# Reading an antibody interface with a CHCC zinc finger protein

The target is a zinc finger CHCC-type domain-containing protein from Hyphomicrobiales.

Target sequence, possibly a single domain: MAQAELLKFSNDEGLAEIFIPVREFVCTGASAPFDHPHVFLDMGSETEIVCPYCSTRYRFRAPD

Starting antibody Fv, with heavy (HC) and light (LC) chains each numbered sequentially: VH: EVQLVQSGAEVKKPGSSVKVSCKASGYFFDGNDMHWVRQAPGQGLEWIGEIDTDDGNTKYNQKFKDRATLTVDKSTSTAYMELSSLRSEDTAVYYCARFKYIGHGGVLHVWGQGTLVTVSS VL: DIQMTQSPSSVSASVGDRVTITCKASQSISDLLAWYQQKPGKSPKLLIYKASTLQSGVPSRFSDSGSGTDFTLTISSLQPEDFATYFCQQDFSTLFTFGGGTKVEIK

All structures and binding effects here are model predictions, so experiments might show otherwise.

## 1. HC G103D and H104F

HC G103 shares a backbone hydrogen bond with target D42, and HC H104 grazes target E46. Are G103D and H104F likely to strengthen binding?

No, they probably weaken it greatly, and no reliable pose emerges. An aspartate may crowd the backbone pairing or repel the target's nearby acids.

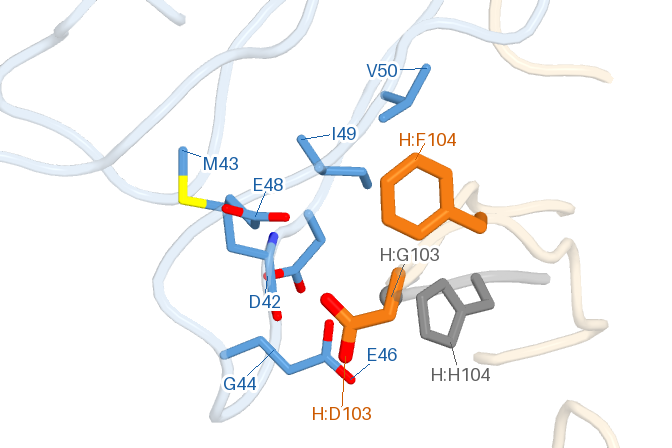
HC G103D and H104F on the earlier pose near target D42 and E46, with old side chains gray, new ones orange and target residues blue. These views use one predicted model apiece and draw its polar contacts as dashes; the discussion ignores those that don't recur across predictions.

## 2. HC N32W and Y101S

HC N32 rests against target F40 and hydrogen-bonds to its backbone. HC Y101 covers target V39, L41 and P52 and pairs backbones with D42. Do N32W and Y101S strengthen or weaken the complex?

They are predicted to weaken it severely, leaving no credible pose. Serine may expose the hydrophobic patch, or tryptophan may not fit.

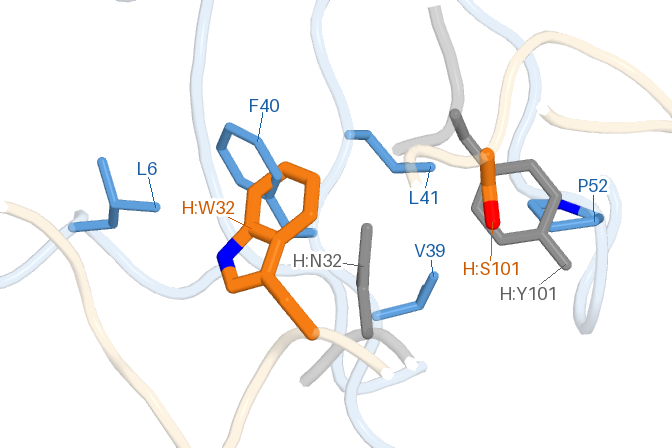
HC N32W and Y101S on the earlier pose, beside target V39, F40, L41 and P52.

## 3. HC Y27F and D30E

HC Y27 hydrogen-bonds through its backbone to target Q3, while HC D30 has no lasting contact. What consequence do Y27F and D30E have?

Predicted binding becomes stronger, and this variant becomes the running best. HC F27 keeps the bond, HC E30 stays free, and HC D55 now meets target P37. These contacts do not reveal which substitution helps.

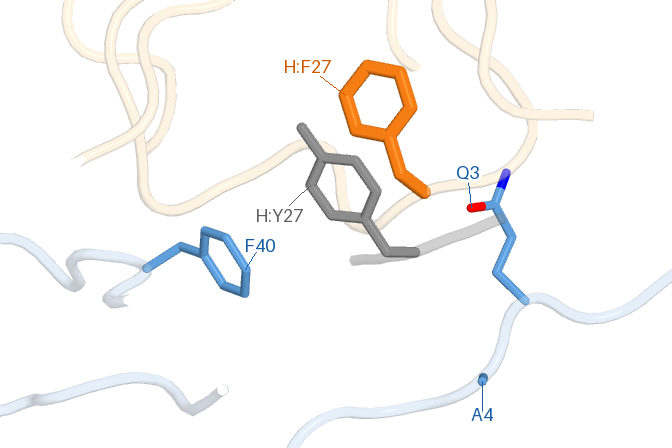
HC Y27F near target Q3, A4 and F40.

## 4. HC F27Y and G103W

The backbones of HC F27 and G103 bond to target Q3 and D42, respectively. Which direction does binding move with F27Y and G103W?

Steeply downward in the prediction, with no dependable pose. The starting design accommodates HC Y27, so suspicion falls on the large ring replacing glycine.

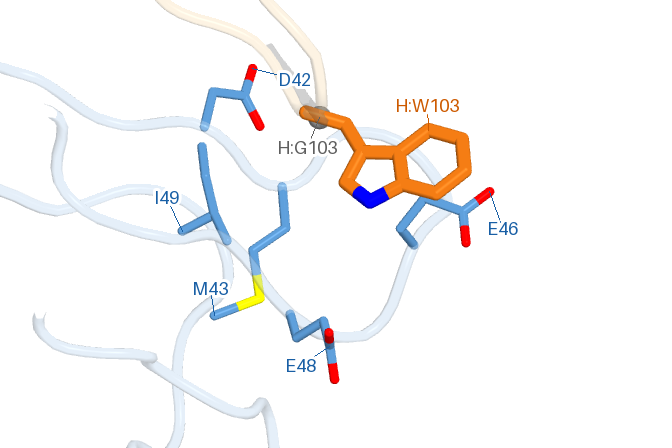
HC G103W beside target D42, M43 and I49.

## 5. HC N32S and H104S

HC N32 touches target F40 and bonds to its backbone, while HC H104 brushes target E46. Are N32S and H104S likely to strengthen binding?

No, they probably weaken it greatly. HC S32 touches target F40 without the bond, and HC S104 has no steady partner. Despite new contacts elsewhere, the bond from HC D52 to target Y53 disappears, as does packing against target P37 and G44. The shorter side chains may let the interface shift.

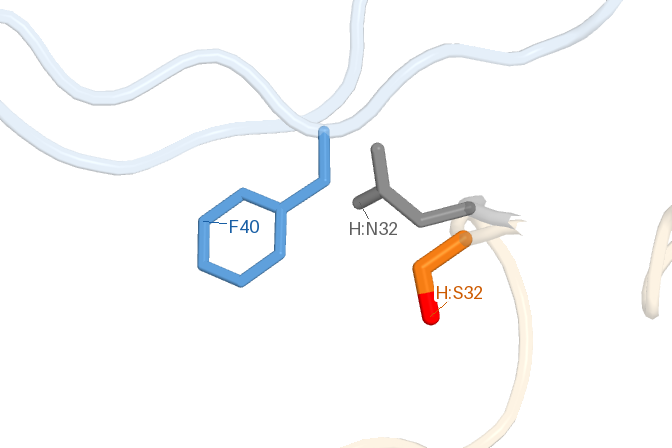
HC N32S at target F40, with the old binder laid onto the new pose.

## 6. HC N32V and Y101I

HC N32 bonds to target F40, and HC Y101 lies against target V39, L41 and P52. Do N32V and Y101I strengthen or weaken the complex?

They weaken the modelled complex. HC I101 keeps those hydrophobic partners and adds a backbone bond to target F40, but HC V32 only packs there. Bonds from HC G31 to target F40 and HC D52 to target Y53 also go, perhaps outweighing the gains.

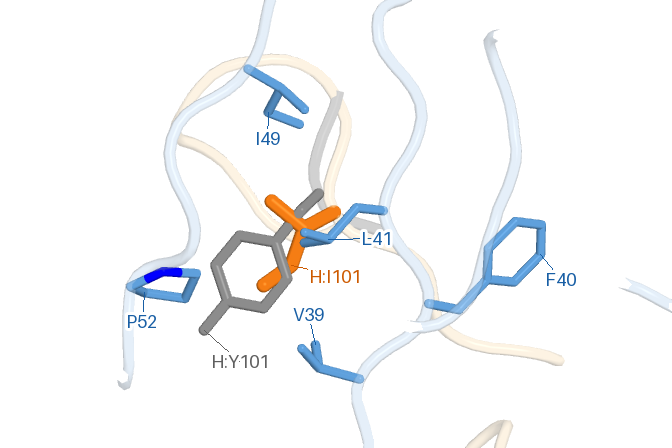
HC Y101I among target V39, F40, L41 and P52.

## 7. HC F27Y and G103V

HC F27 and G103 hold target Q3 and D42 through backbone bonds. What do F27Y and G103V do to binding?

Computed binding becomes much weaker, and the antibody cannot be placed with confidence. Valine is far smaller than tryptophan, suggesting that even modest bulk is unwelcome at HC 103.

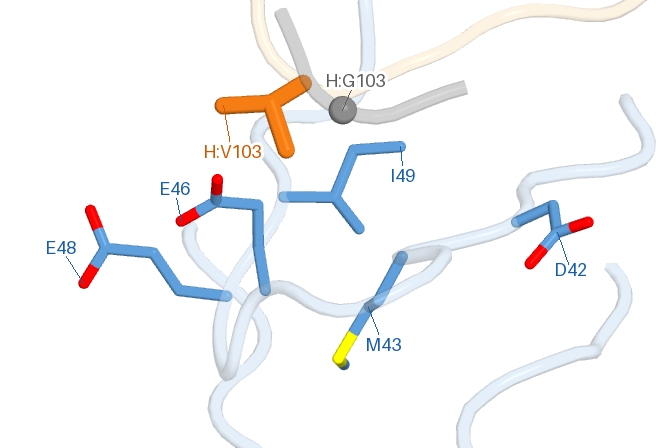
HC G103V near target D42, M43 and E46.

## 8. HC D52W and G103Y

HC D52 hydrogen-bonds to target Y53, and HC G103 pairs with target D42. Which way does binding move with D52W and G103Y?

Far downward, by prediction, with no convincing pose. Either ring could be responsible, though the result fits a need for glycine, which adopts backbone angles that strain other residues.

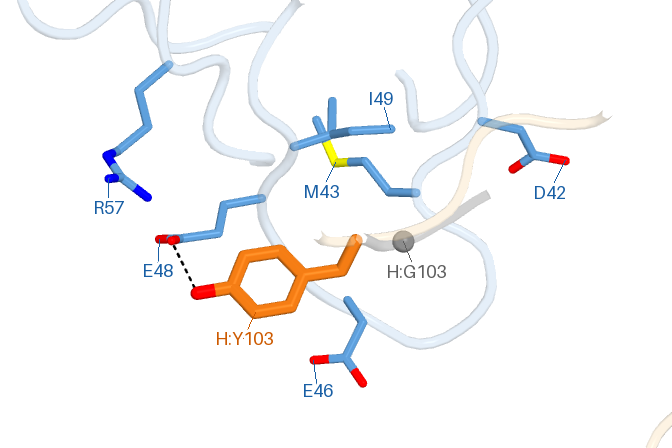
HC G103Y beside target D42, M43, I49 and R57.

## 9. HC G26Q and F28I

HC G26 has no steady partner, while HC F28 nestles against target L6 and V26. Are G26Q and F28I likely to strengthen binding?

No, they probably weaken it. HC Q26 gains a backbone bond to target Q3, but HC I28 trades both hydrophobic partners for target E5. Isoleucine may lack the reach of the aromatic ring.

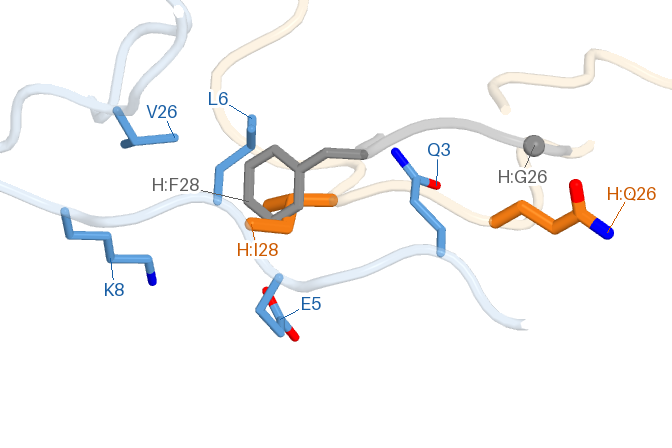
HC G26Q and F28I near target Q3, E5, L6 and V26.

## 10. HC D55I and I102L

HC D55 touches target P37, and HC I102 lies against target D42 and G44. Do D55I and I102L strengthen or weaken the complex?

They are expected to weaken it. HC I55 still touches target P37, but HC L102 loses target G44 and HC F28 loses target L6. Leucine matches isoleucine in size, so the position of the branch may matter.

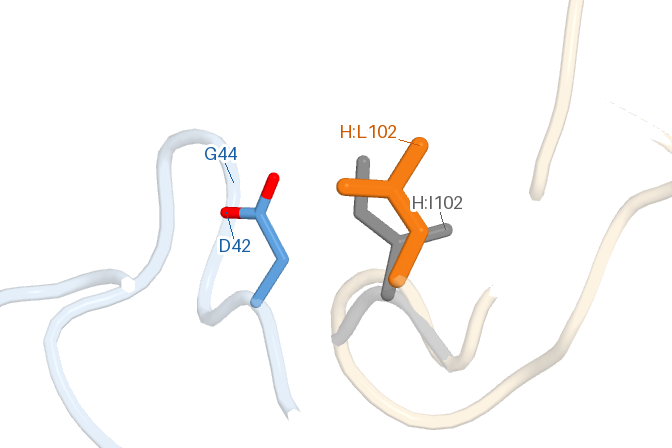
HC I102L beside target D42 and G44.

## 11. HC D54G and K100L

HC D54 contacts target H38 and bonds to its backbone. HC K100 lies along target F40 and forms a salt bridge with D42. What consequence do D54G and K100L have?

Predicted binding becomes far weaker, without a trustworthy pose. Leucine cannot form the salt bridge and glycine has no side chain to bond with, so either loss could contribute.

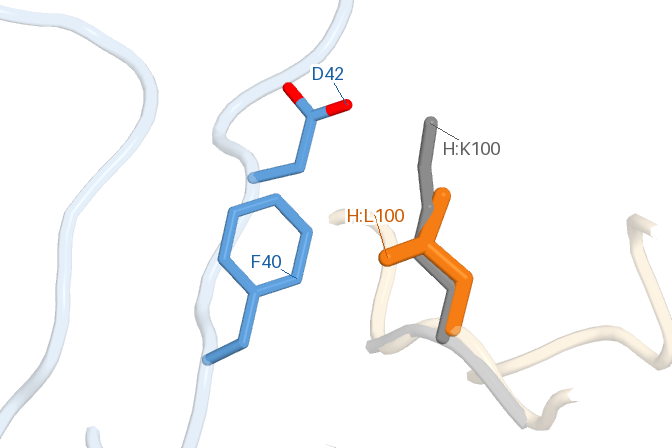
HC K100L on the earlier pose, beside target F40 and D42.

## 12. HC F27Y and T53P

HC F27 makes a backbone bond to target Q3, while HC T53 has no persistent contact. Which direction does binding move with F27Y and T53P?

Upward in the prediction, making this variant the running best. Neither new residue steadily touches the target, and HC D55 lets go of target P37, so contacts do not explain the gain. Proline might stiffen its loop in a useful shape.

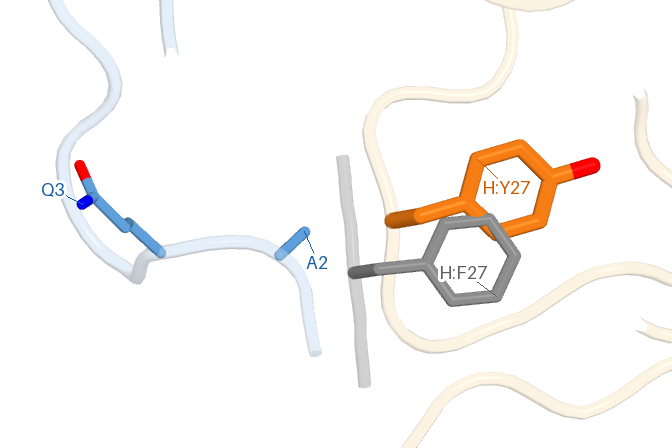
HC F27Y near target A2 and Q3.

## 13. HC N32S and D52R

In the running best, HC N32 simply leans on target F40, and HC D52 bonds to target Y53. Are N32S and D52R likely to strengthen binding?

Yes, the prediction improves, and both join the running best. HC R52 keeps the bond and adds packing against target P37 and Y53. HC S32 only skims target F40, which HC R98 now contacts. Arginine's reach plausibly helps, and serine may cost little with no hydrogen bond left to lose, but neither is tested alone.

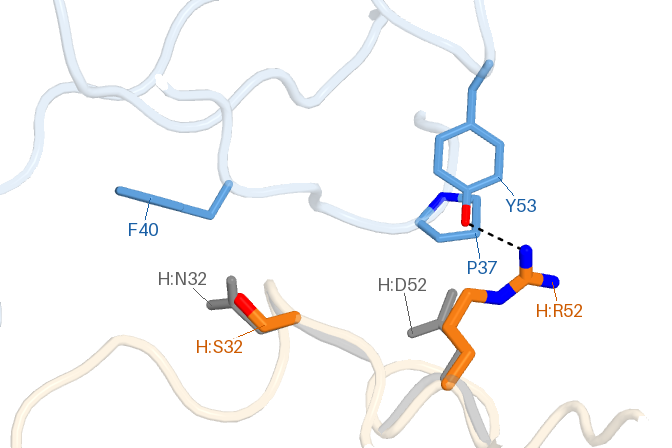
HC N32S and D52R with target P37, F40 and Y53.

## 14. HC F28Y and S32D

HC F28 now sits against target V26 and H38, and HC S32 lightly touches target F40. Do F28Y and S32D strengthen or weaken the complex?

They weaken the computed complex sharply, leaving its arrangement uncertain. Burying either a new hydroxyl or a charge against these largely nonpolar surfaces could be costly.

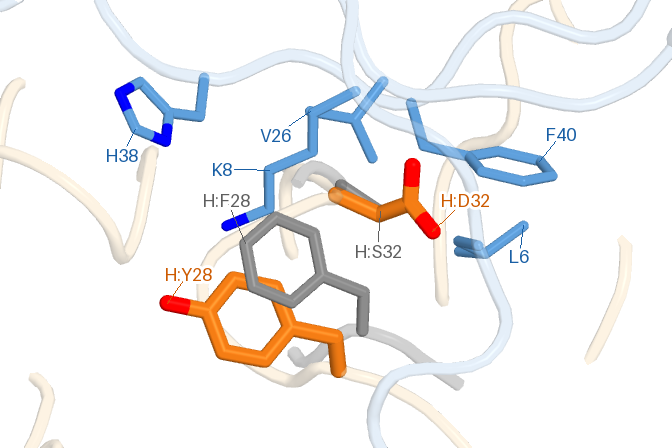
HC F28Y and S32D on the earlier pose, near target V26, H38 and F40.

## 15. HC S32W and R52F

HC S32 grazes target F40, while HC R52 touches target P37 and bonds to Y53. What do S32W and R52F do to binding?

Modelled binding becomes much weaker, with no reliable pose. Phenylalanine cannot supply arginine's hydrogen bond, and a second setback involving HC W32 suggests limited room there.

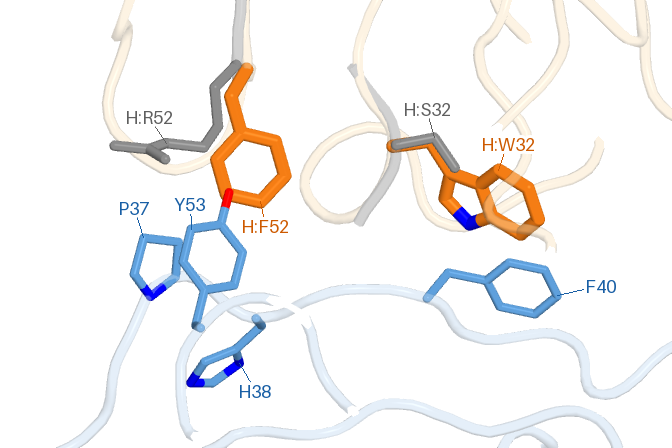
HC S32W and R52F on the earlier pose, near target P37, F40 and Y53.

## 16. HC F28Y and D54G

HC F28 contacts target V26 and H38, and HC D54 now rests on target P37. Which way does binding move with F28Y and D54G?

Sharply downward, by prediction, and no clear pose forms. Each substitution has featured in another large decline, but never alone, so the added hydroxyl and a looser loop both remain possible causes.

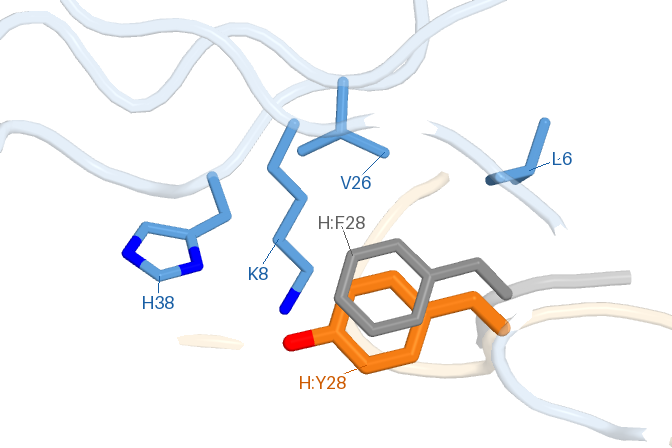
HC F28Y on the earlier pose, among target L6, K8, V26 and H38.

## 17. HC R98M and G103Y

HC R98 lies against target F40, and HC G103 pairs backbones with target D42. Are R98M and G103Y likely to strengthen binding?

No, they probably weaken it greatly, and the pose is unresolved. Losing glycine is again the likely cause, which leaves methionine's own effect unknown.

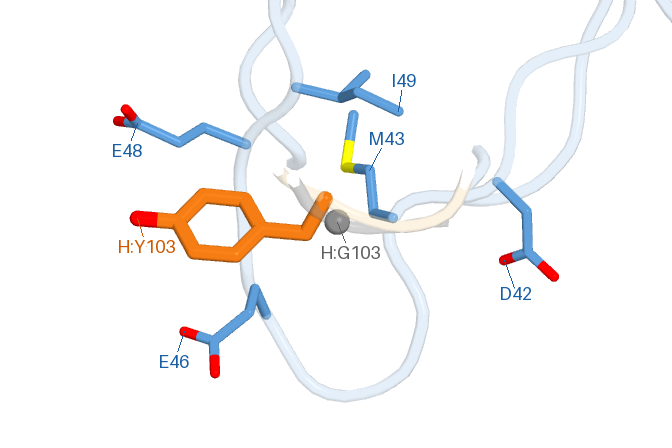
HC G103Y near target D42, M43, E46 and I49.

## What the target wants from a binder

The overall best is variant 13, carrying HC D30E, N32S, D52R and T53P. It is predicted to bind far better than the start, with moderate confidence in its interface.

Final sequence: VH: EVQLVQSGAEVKKPGSSVKVSCKASGYFFEGSDMHWVRQAPGQGLEWIGEIRPDDGNTKYNQKFKDRATLTVDKSTSTAYMELSSLRSEDTAVYYCARFKYIGHGGVLHVWGQGTLVTVSS VL: DIQMTQSPSSVSASVGDRVTITCKASQSISDLLAWYQQKPGKSPKLLIYKASTLQSGVPSRFSDSGSGTDFTLTISSLQPEDFATYFCQQDFSTLFTFGGGTKVEIK

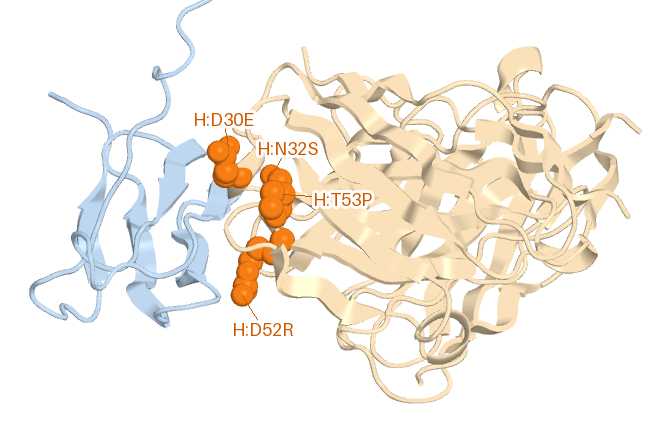
The whole final complex, with the target pale blue, the binder pale orange and side chains that differ from the start as orange spheres.

The predictions favor a third HC loop fitted closely to target V39 through G44. It offers a positive charge at HC K100 for target D42, a large hydrophobic side chain at HC Y101 for target V39, L41 and P52, and a branched one at HC I102 for target G44. HC Y101 and G103 pair with the backbone of target D42. Nearby, target E46 takes a hydrogen bond from HC H104 and a salt bridge from LC K50.

Around this core, the predictions favor a nonpolar ring at HC F28 for target V26 and H38, and a long hydrogen-bond donor at HC R52 for target P37 and Y53. Target F40 receives a backbone bond from HC G31 and packing from HC R98, with a small, neutral polar residue at HC 32 alongside.

They disfavor replacing HC G103 most consistently. Tryptophan at HC 32, tyrosine at HC 28 and glycine at HC 54 also look worth avoiding, though each warning rests on paired substitutions.